Interviewer: The target is a DUF2795 domain-containing protein from unclassified Candidatus Melainabacteria, possibly just one domain of it: MGERGPLPGHAYGAAAVASIFKNADFPMSKDDIMQKYGDREIEYTKGNPVKVKDVLSNIPSETFNSPADLEHAFHEKLS

The starting binder is an antibody Fv, numbered sequentially along each chain: VH: QVQLQESGPGLVKPSETLSLTCTVSGGSISGQKWSWVRQPPGKGLEWIGYIDPYLHTTYNPSLKSRLTISVDMSKSQFSLTLSSATAADTAVYYCARVNSQRKGPYIDYWGQGTLVTVSS VL: DIVMTQSPLSLPVTPGEPASISCRSSQSRGPYQEIYQLAWYLQKPGQSPQLLIYLISNRFSGVPDRFSGSGSGTDFTLKISRVEAEDVGVYYCMQSLQSPYTFGQGTRLEIK

Folding the sequences together gives this model.
């Protein structure tokens, strides 16, 4: 186990993605996600907050059908 | 209703840069995703790339090394350049709007197309 | 790249008869997605393409209800219930699930 677990109310990795997008109505286009969530910060790895729009603007996927699809994109770009 | 019109030289010499402009009217150019598509004479359609509302470009990998798409918001225009033109670049070039909201994307409006011939 | 394969490539049809065009994708989806960013376009002689169907089955504004789209997985179909003379042209499917967007080779529909 590399890092210690997140502090109460803070999440990393897949949990951070799930928390940010918990109320999202999938499927969503990349453009819808960027409009609604683009300015949100996500701390996917501890100590490295990034904006959602900066992660998603450079990937080939145009649509995400589920939170798992979206988490996969964050994992691919940030890990 | 959005209208798109291509303009630029119809003849380009080999090794020179192919350059086209699309003028957008009947709607705002800002906040939209704008694309180019081409069609060699008698053949099918090939997607070239787009520029998104954040001015980020996405290009077909087959053309990426030679390709630039840009927007001039003051003129309501977006542009295509394709360097080092060859005969294989001879095609009708279409500008297009990509509807990317909700469950998109899909191309909803096309320009009339302009033929560009690459020939000595 | 997702390759889209159409059949038939040439489709002669008697006016008033139905027509069916198939589009098949090289993959059903990326790791967690089905393709449903699938559209159909008609290019009439001498014209630019125009949108008929988006998201597999939604008719675009002004498209007659004799056009319908269906499909799932890798197999998609455009149907014309009663072909009219104005339906002549080349039909293309396109996927936009991911870049690059890719088109089928086209199906030329002709009145015989």
């Amino acid at each position: 186990m590399g890092e210690r677990g997140p502090l109460p109310g803070h999440a990393y990795g897949a949990a951070a993605v799930a928390s940010i997008f918990k109320n999202a109505d999938f499927p969503m286009s990349k453009d819808d996600i960027m409009q609604k969530y683009g300015d949100r910060e996500i701390e996917y790895t501890k100590g490295n907050p990034v904006k959602v729009k900066d992660v998603l603007s450079n990937i080939p996927s145009e649509t995400f059908n589920s939170p798992a699809d979206l988490e996969h994109a964050f994992h691919e770009k940030l890990s | 209703q959005v209208q798109l019109q291509e303009s630029g030289p119809g003849l380009v010499k080999p090794s020179e840069t192919l350059s086209l402009t699309c003028t957008v009217s009947g709607g705002s150019i800002s906040g939209q995703k704008w694309s180019w598509v081409r069609q060699p004479p008698g053949k099918g359609l090939e997607w070239i790339g787009y520029i998104d509302p954040y001015l980020h470009t996405t290009y077909n990998p087959s053309l990426k090394s030679r390709l630039t798409i840009s927007v001039d918001m003051s003129k309501s225009q977006f542009s295509l350049t394709l360097s080092s033109a060859t005969a294989a670049d001879t095609a009708v070039y279409y500008c297009a709007r990509v509807n990317s909201q909700r469950k998109g994307p899909y191309i909803d409006y096309w320009g009339q197309g302009t033929l560009v011939t690459v020939s000595s | 790249d997702i390759v889209m394969t159409q059949s038939p490539l040439s489709l002669p049809v008697t006016p008033g008869e139905p027509a069916s065009i198939s589009c098949r994708s090289s993959q059903s989806r990326g790791p967690y997605q089905e393709i449903y960013q699938l559209a159909w376009y008609l290019q009439k002689p001498g014209q630019s393409p125009q949108l008929l169907i988006y998201l597999i089955s939604n008719r675009f504004s002004g498209v007659p209800d004799r056009f319908s789209g269906s499909g799932s997985g890798t197999d998609f179909t455009l149907k014309i219930s009663r072909v009219e003379a104005e339906d002549v042209g080349v039909y293309y499917c396109m996927q936009s699930l991911q870049s690059p967007y890719t088109f089928g080779q086209g199906t030329r529909l002709e009145i015989k």

Where does it sit?

Designer: On a patch of target helices and loops that includes acidic D31, E62 and D69 and nonpolar P27, M34 and P60. All structures and outcomes here are computed predictions, with no experimental confirmation.

Interviewer: The first step is VH K33N with VH Y54H. What do they replace?

Designer: K33 in CDR-H1 forms salt bridges with target D31 and E62, and Y54 in CDR-H2 rests against target M34. The pair scores below the start. No reliable pose emerges; losing the positive charge between two acids is a plausible cause.

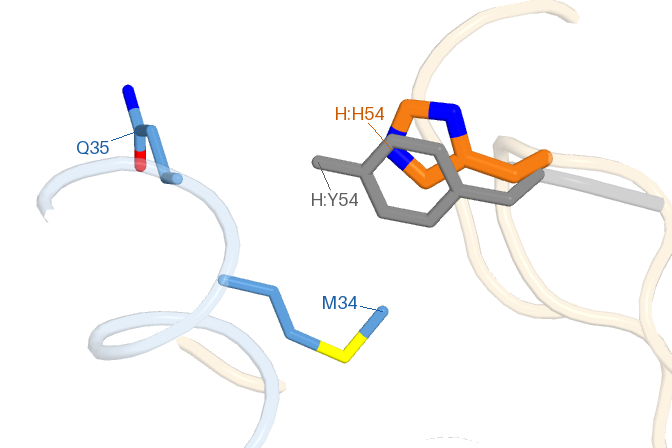
VH Y54H is overlaid on the earlier pose near target M34 and Q35, with the old side chain gray, the new one orange and target residues blue. Throughout, dashed lines are the polar contacts of just the one model drawn; the description keeps to bonds found in a majority of the models.

Interviewer: What about VL I56V and S99T?

Designer: I56 in CDR-L2 has no regular contact, while S99 in CDR-L3 bonds backbone to backbone with target P60. The predicted effect is positive, so this becomes the working design. T99 keeps that bond, adds another to P60's backbone and leans on target E62. V56 stays uninvolved, making threonine the likelier contributor. Meanwhile VH G104 loses target T63, and VL Y32 loses target D69.

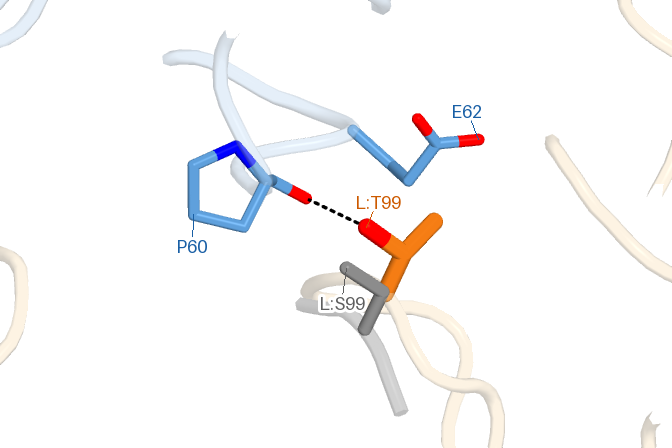
VL S99T is shown with target P60 and E62.

Interviewer: And VL I35P with T99L?

Designer: I35 in CDR-L1 grazes target N65, and T99 holds target P60 and E62. This is predicted to weaken binding. The placement is uncertain, but leucine lacks threonine's hydroxyl, and proline may distort CDR-L1.

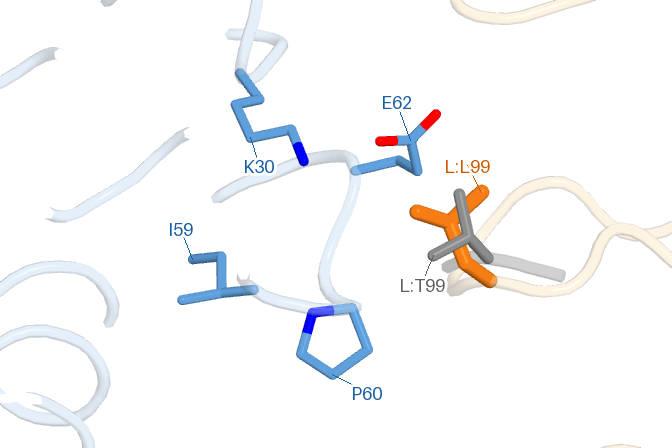
VL T99L is shown with target K30, I59, P60 and E62.

Interviewer: How do VL L97I and Y101F fare?

Designer: Both CDR-L3 residues hydrogen-bond to target E62, L97 through its backbone. The variant is inferior by the score. I97 keeps the backbone bond, whereas F101 only lies against E62, suggesting that the tyrosine hydroxyl matters. VH K103 also loses contact with target P27.

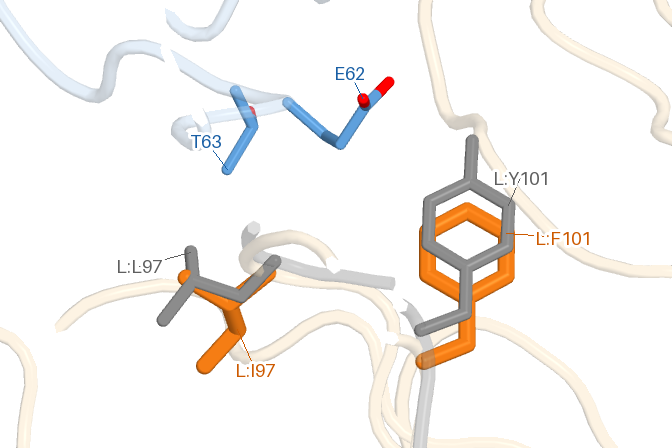
VL L97I and Y101F appear with target E62 and T63.

Interviewer: Next come VH P53Y, VH H56E and VL Q33H.

Designer: In CDR-H2, P53 has no consistent contact and H56 hydrogen-bonds to target N58; Q33 in CDR-L1 brushes target N65 and D69. The result scores below the working design. Y53 gains a hydrogen bond to target D31's backbone, and H33 one to target D69, but E56 makes no lasting contact. An extra negative charge near this acidic surface may outweigh the gains.

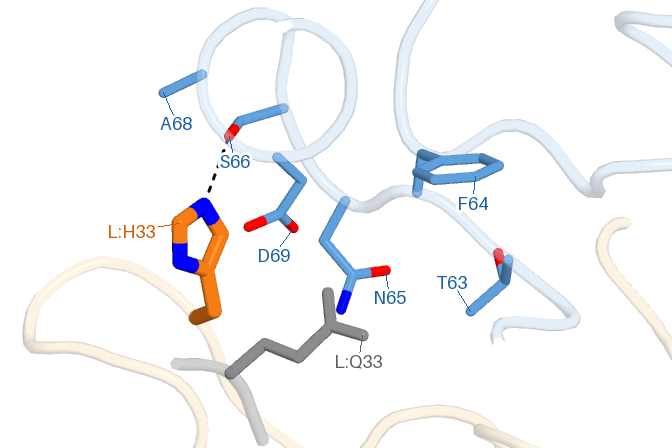
VL Q33H appears with target T63, F64, N65, S66, A68 and D69.

Interviewer: What happens with VH K33P and D52T?

Designer: K33 pairs with target D31 and E62, while D52 in CDR-H2 has no steady partner. This is expected to be a weaker binder. No pose is dependable, but proline cannot form those salt bridges and may also strain the backbone.

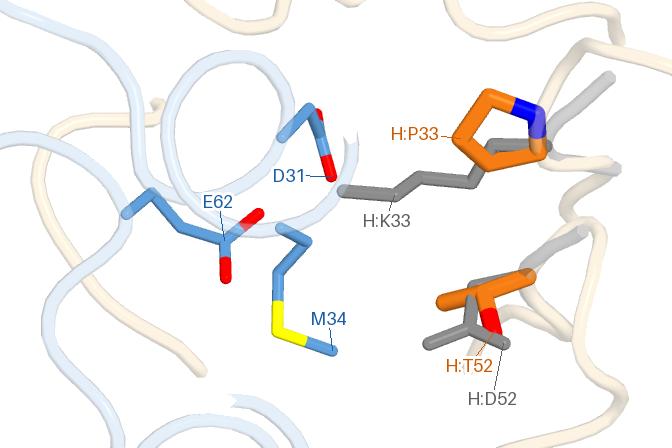
VH K33P and D52T are overlaid on the earlier pose near target D31, M34 and E62.

Interviewer: And VH Y54Q, VH H56L and VL Q33Y?

Designer: Y54 now just reaches target Q35, H56 bonds to target N58, and Q33 skims target N65 and D69. The score is about level, and the working design stays. Q54 and Y33 make no stable contact, L56 grazes target S57, and VL Y32 regains target D69. The bond to N58 seems dispensable, or its loss is offset.

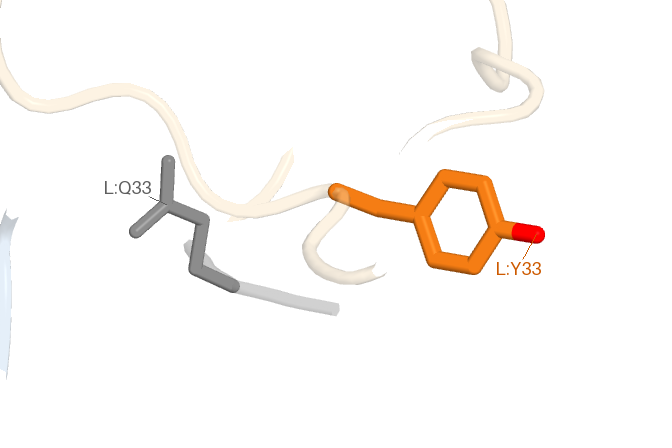
VL Q33Y is shown with the earlier binder overlaid on the variant's pose and no target residue near enough to draw.

Interviewer: What of VH P105D with VL E34D and L97V?

Designer: P105 in CDR-H3 sits against target E62, L97 bonds to that residue's backbone, and E34 in CDR-L1 lightly meets target N65. The predicted effect is strongly negative. There is no trustworthy pose, though an aspartate beside E62 could well repel it.

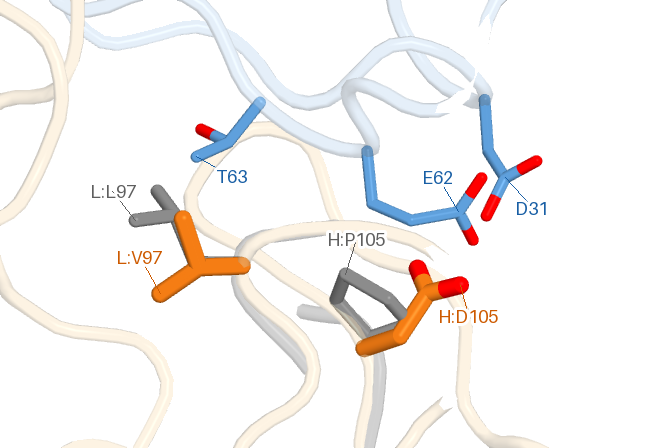
VH P105D and VL L97V are overlaid on the earlier pose near target D31, E62 and T63.

Interviewer: The next step combines VL Q33Y, S96R and Y101N.

Designer: Q33 brushes target N65 and D69, S96 in CDR-L3 grazes target E62, and Y101 both bonds to and rests on E62. This scores far below the working design. Its contacts cannot be read reliably. Q33Y has already appeared in a neutral combination, so suspicion falls on losing Y101 or crowding in an arginine.

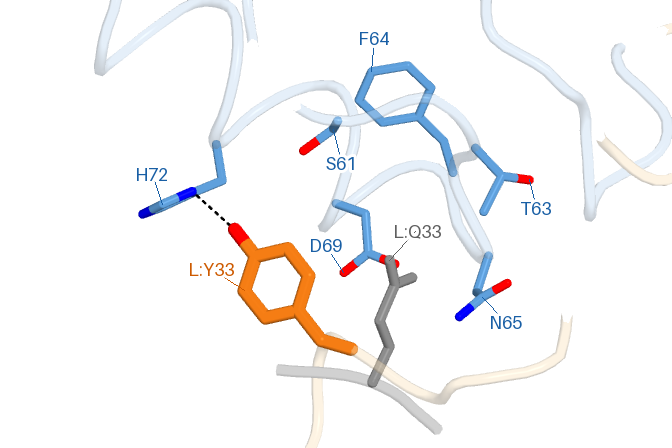
VL Q33Y is shown with target S61, T63, F64, N65, D69 and H72.

Interviewer: How about VH K33N with VL T99V?

Designer: K33 bridges target D31 and E62, and T99 engages target P60 and E62. The pair is predicted to weaken binding greatly. The pose is unresolved. Valine has threonine's shape without its hydroxyl, so two polar anchors are probably lost together.

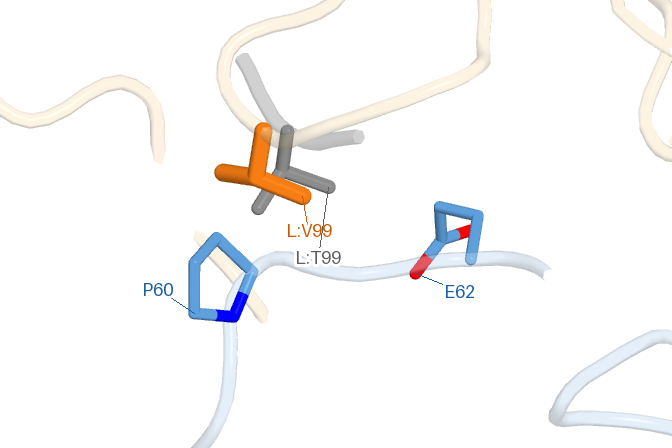
VL T99V is overlaid on the earlier pose near target P60 and E62.

Interviewer: And VL S96R with Q98Y?

Designer: S96 just reaches target E62, and Q98, also in CDR-L3, lies against target P60. The predicted effect is negative. No clear placement results; these larger side chains may not fit where CDR-L3 runs so close to the target's backbone.

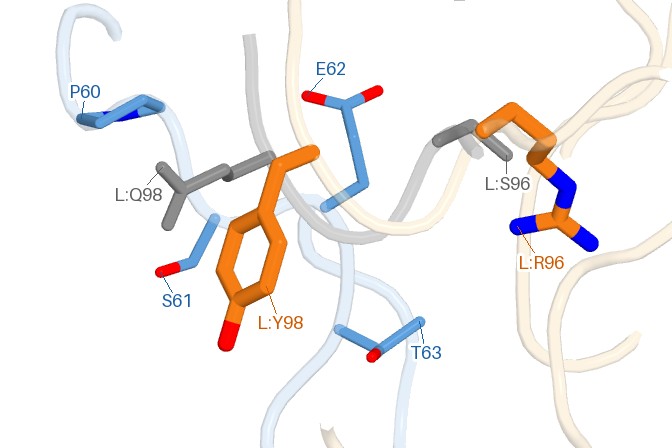
VL Q98Y and S96R appear with target P60, S61, E62 and T63.

Interviewer: What do VH Y50W, VH T58L and VL I35S do?

Designer: In CDR-H2, Y50 hydrogen-bonds to and presses on target E62, while T58 has no regular contact; I35 skims target N65. The variant is inferior by the score. Its pose is uncertain, but tryptophan is bulkier and lacks the hydroxyl, which may disturb the hold on E62.

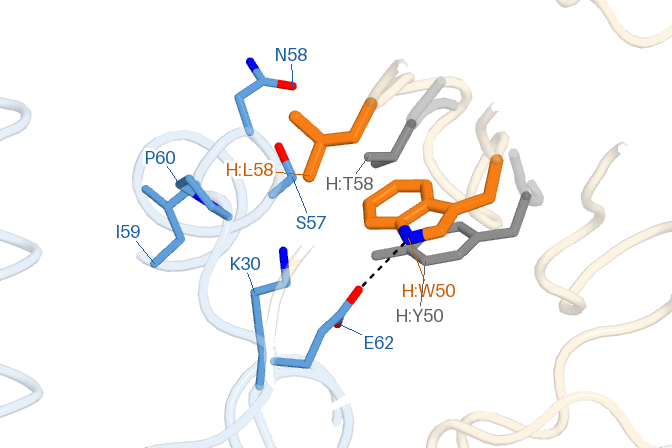
VH Y50W and T58L appear with target K30, S57, N58, I59, P60 and E62.

Interviewer: What about VH D52Y, VH Q101L and VL I35Y?

Designer: Neither D52 nor Q101 in CDR-H3 has a steady contact, and I35 grazes target N65. This scores far above the working design and replaces it. Y52 lies against target D31 and hydrogen-bonds to target Q35, and VH L55 now settles onto target D31, M34 and Q35. L101 only brushes target S29, as Y35 does N65. Trading an acid for an aromatic ring beside D31 is a likely reason, though no change is isolated.

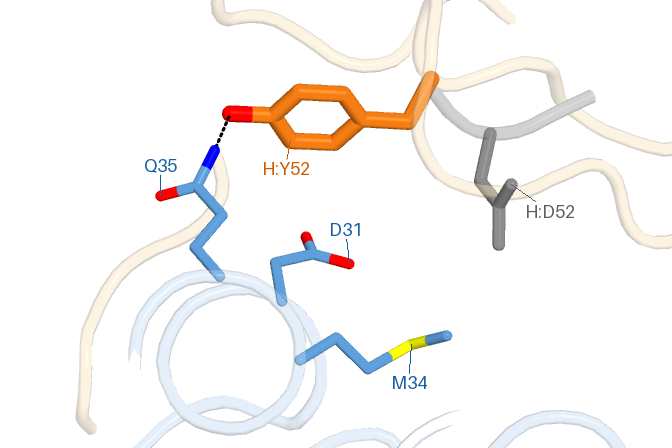
VH D52Y is shown with target D31, M34 and Q35.

Interviewer: And VH H56I with VL E34R?

Designer: H56 now rests on target M34, and E34 lightly meets target N65. The pair is predicted to strengthen binding and is carried forward. I56 and R34 make the same contacts as before, so these don't explain the gain. Isoleucine may suit the nonpolar methionine better, and arginine the site's negative charge.

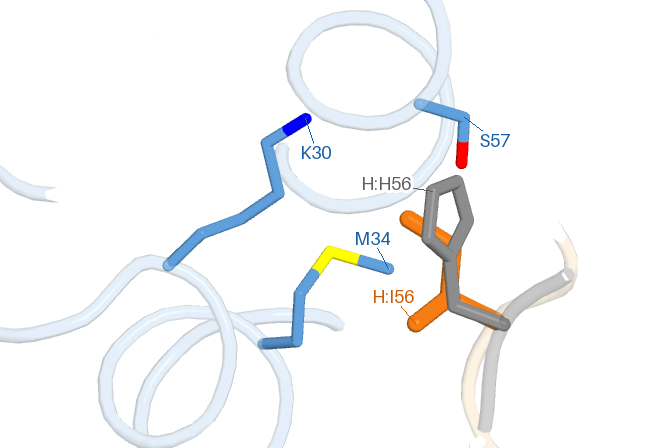
VH H56I is shown with target K30, M34 and S57.

Interviewer: How does VH L101I fare with VL Q98K and Y101F?

Designer: L101 brushes target S29, Q98 lies on target P60, and Y101 bonds to target E62. This is expected to be a much weaker binder. The antibody sits differently: VH I101 grazes target E76 and K77, VL K98 skims target H75 and S79, and VL F101 rests on S79. Removing the hydroxyl that bonds to E62 may again contribute.

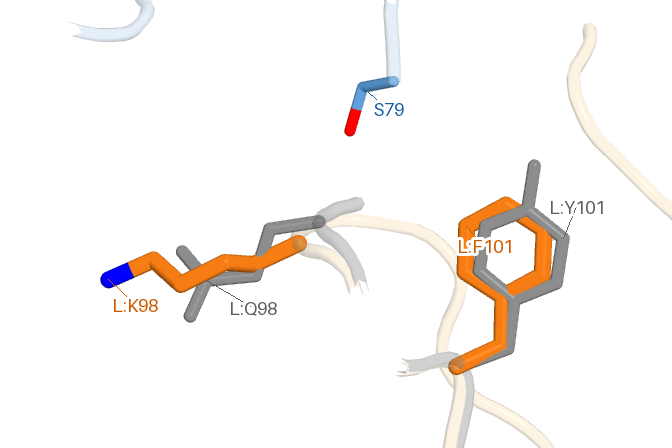
VL Q98K and Y101F appear near target S79, with the earlier binder overlaid on the variant's pose.

Interviewer: Which design is best overall?

Designer: The one carrying VH D52Y, H56I and Q101L with VL E34R, I35Y, I56V and S99T, which scores far above the start and has a confidently predicted interface: VH: QVQLQESGPGLVKPSETLSLTCTVSGGSISGQKWSWVRQPPGKGLEWIGYIYPYLITTYNPSLKSRLTISVDMSKSQFSLTLSSATAADTAVYYCARVNSLRKGPYIDYWGQGTLVTVSS VL: DIVMTQSPLSLPVTPGEPASISCRSSQSRGPYQRYYQLAWYLQKPGQSPQLLIYLVSNRFSGVPDRFSGSGSGTDFTLKISRVEAEDVGVYYCMQSLQTPYTFGQGTRLEIK

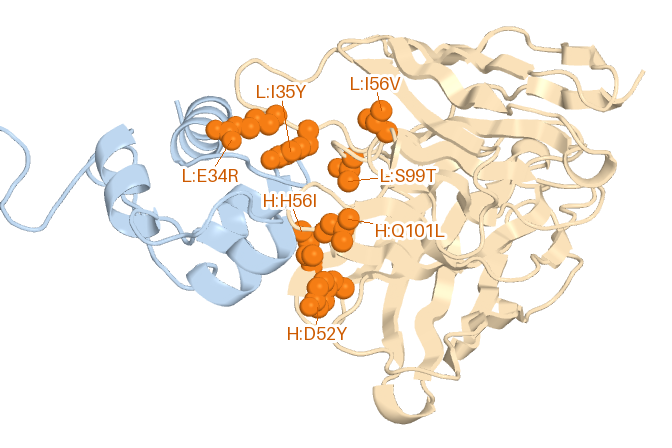
The whole final complex is shown with the target pale blue, the binder pale orange and side chains that differ from the start as orange spheres.

Interviewer: What does this target want from a binder?

Designer: The predictions favor surrounding target E62 with a positive charge at VH K33, which also pairs with target D31, tyrosine hydroxyls at VH Y50 and VL Y101, and uncharged packing from VH P105. VL L97 bonds to E62's backbone, while the small, polar VL T99 holds target P60.

They also favor aromatic and nonpolar side chains, VH Y52, L55 and I56, over target D31, M34 and Q35. In the final model, VH R102 forms a salt bridge with target D25, VL Y32 covers target A68, D69 and H72, and VL Y35 covers target P27 and N65.

They disfavor removing the lysine or those hydroxyls, adding acids near the target's own, and crowding CDR-L3. Since every step combines changes, each preference for a single position remains an inference.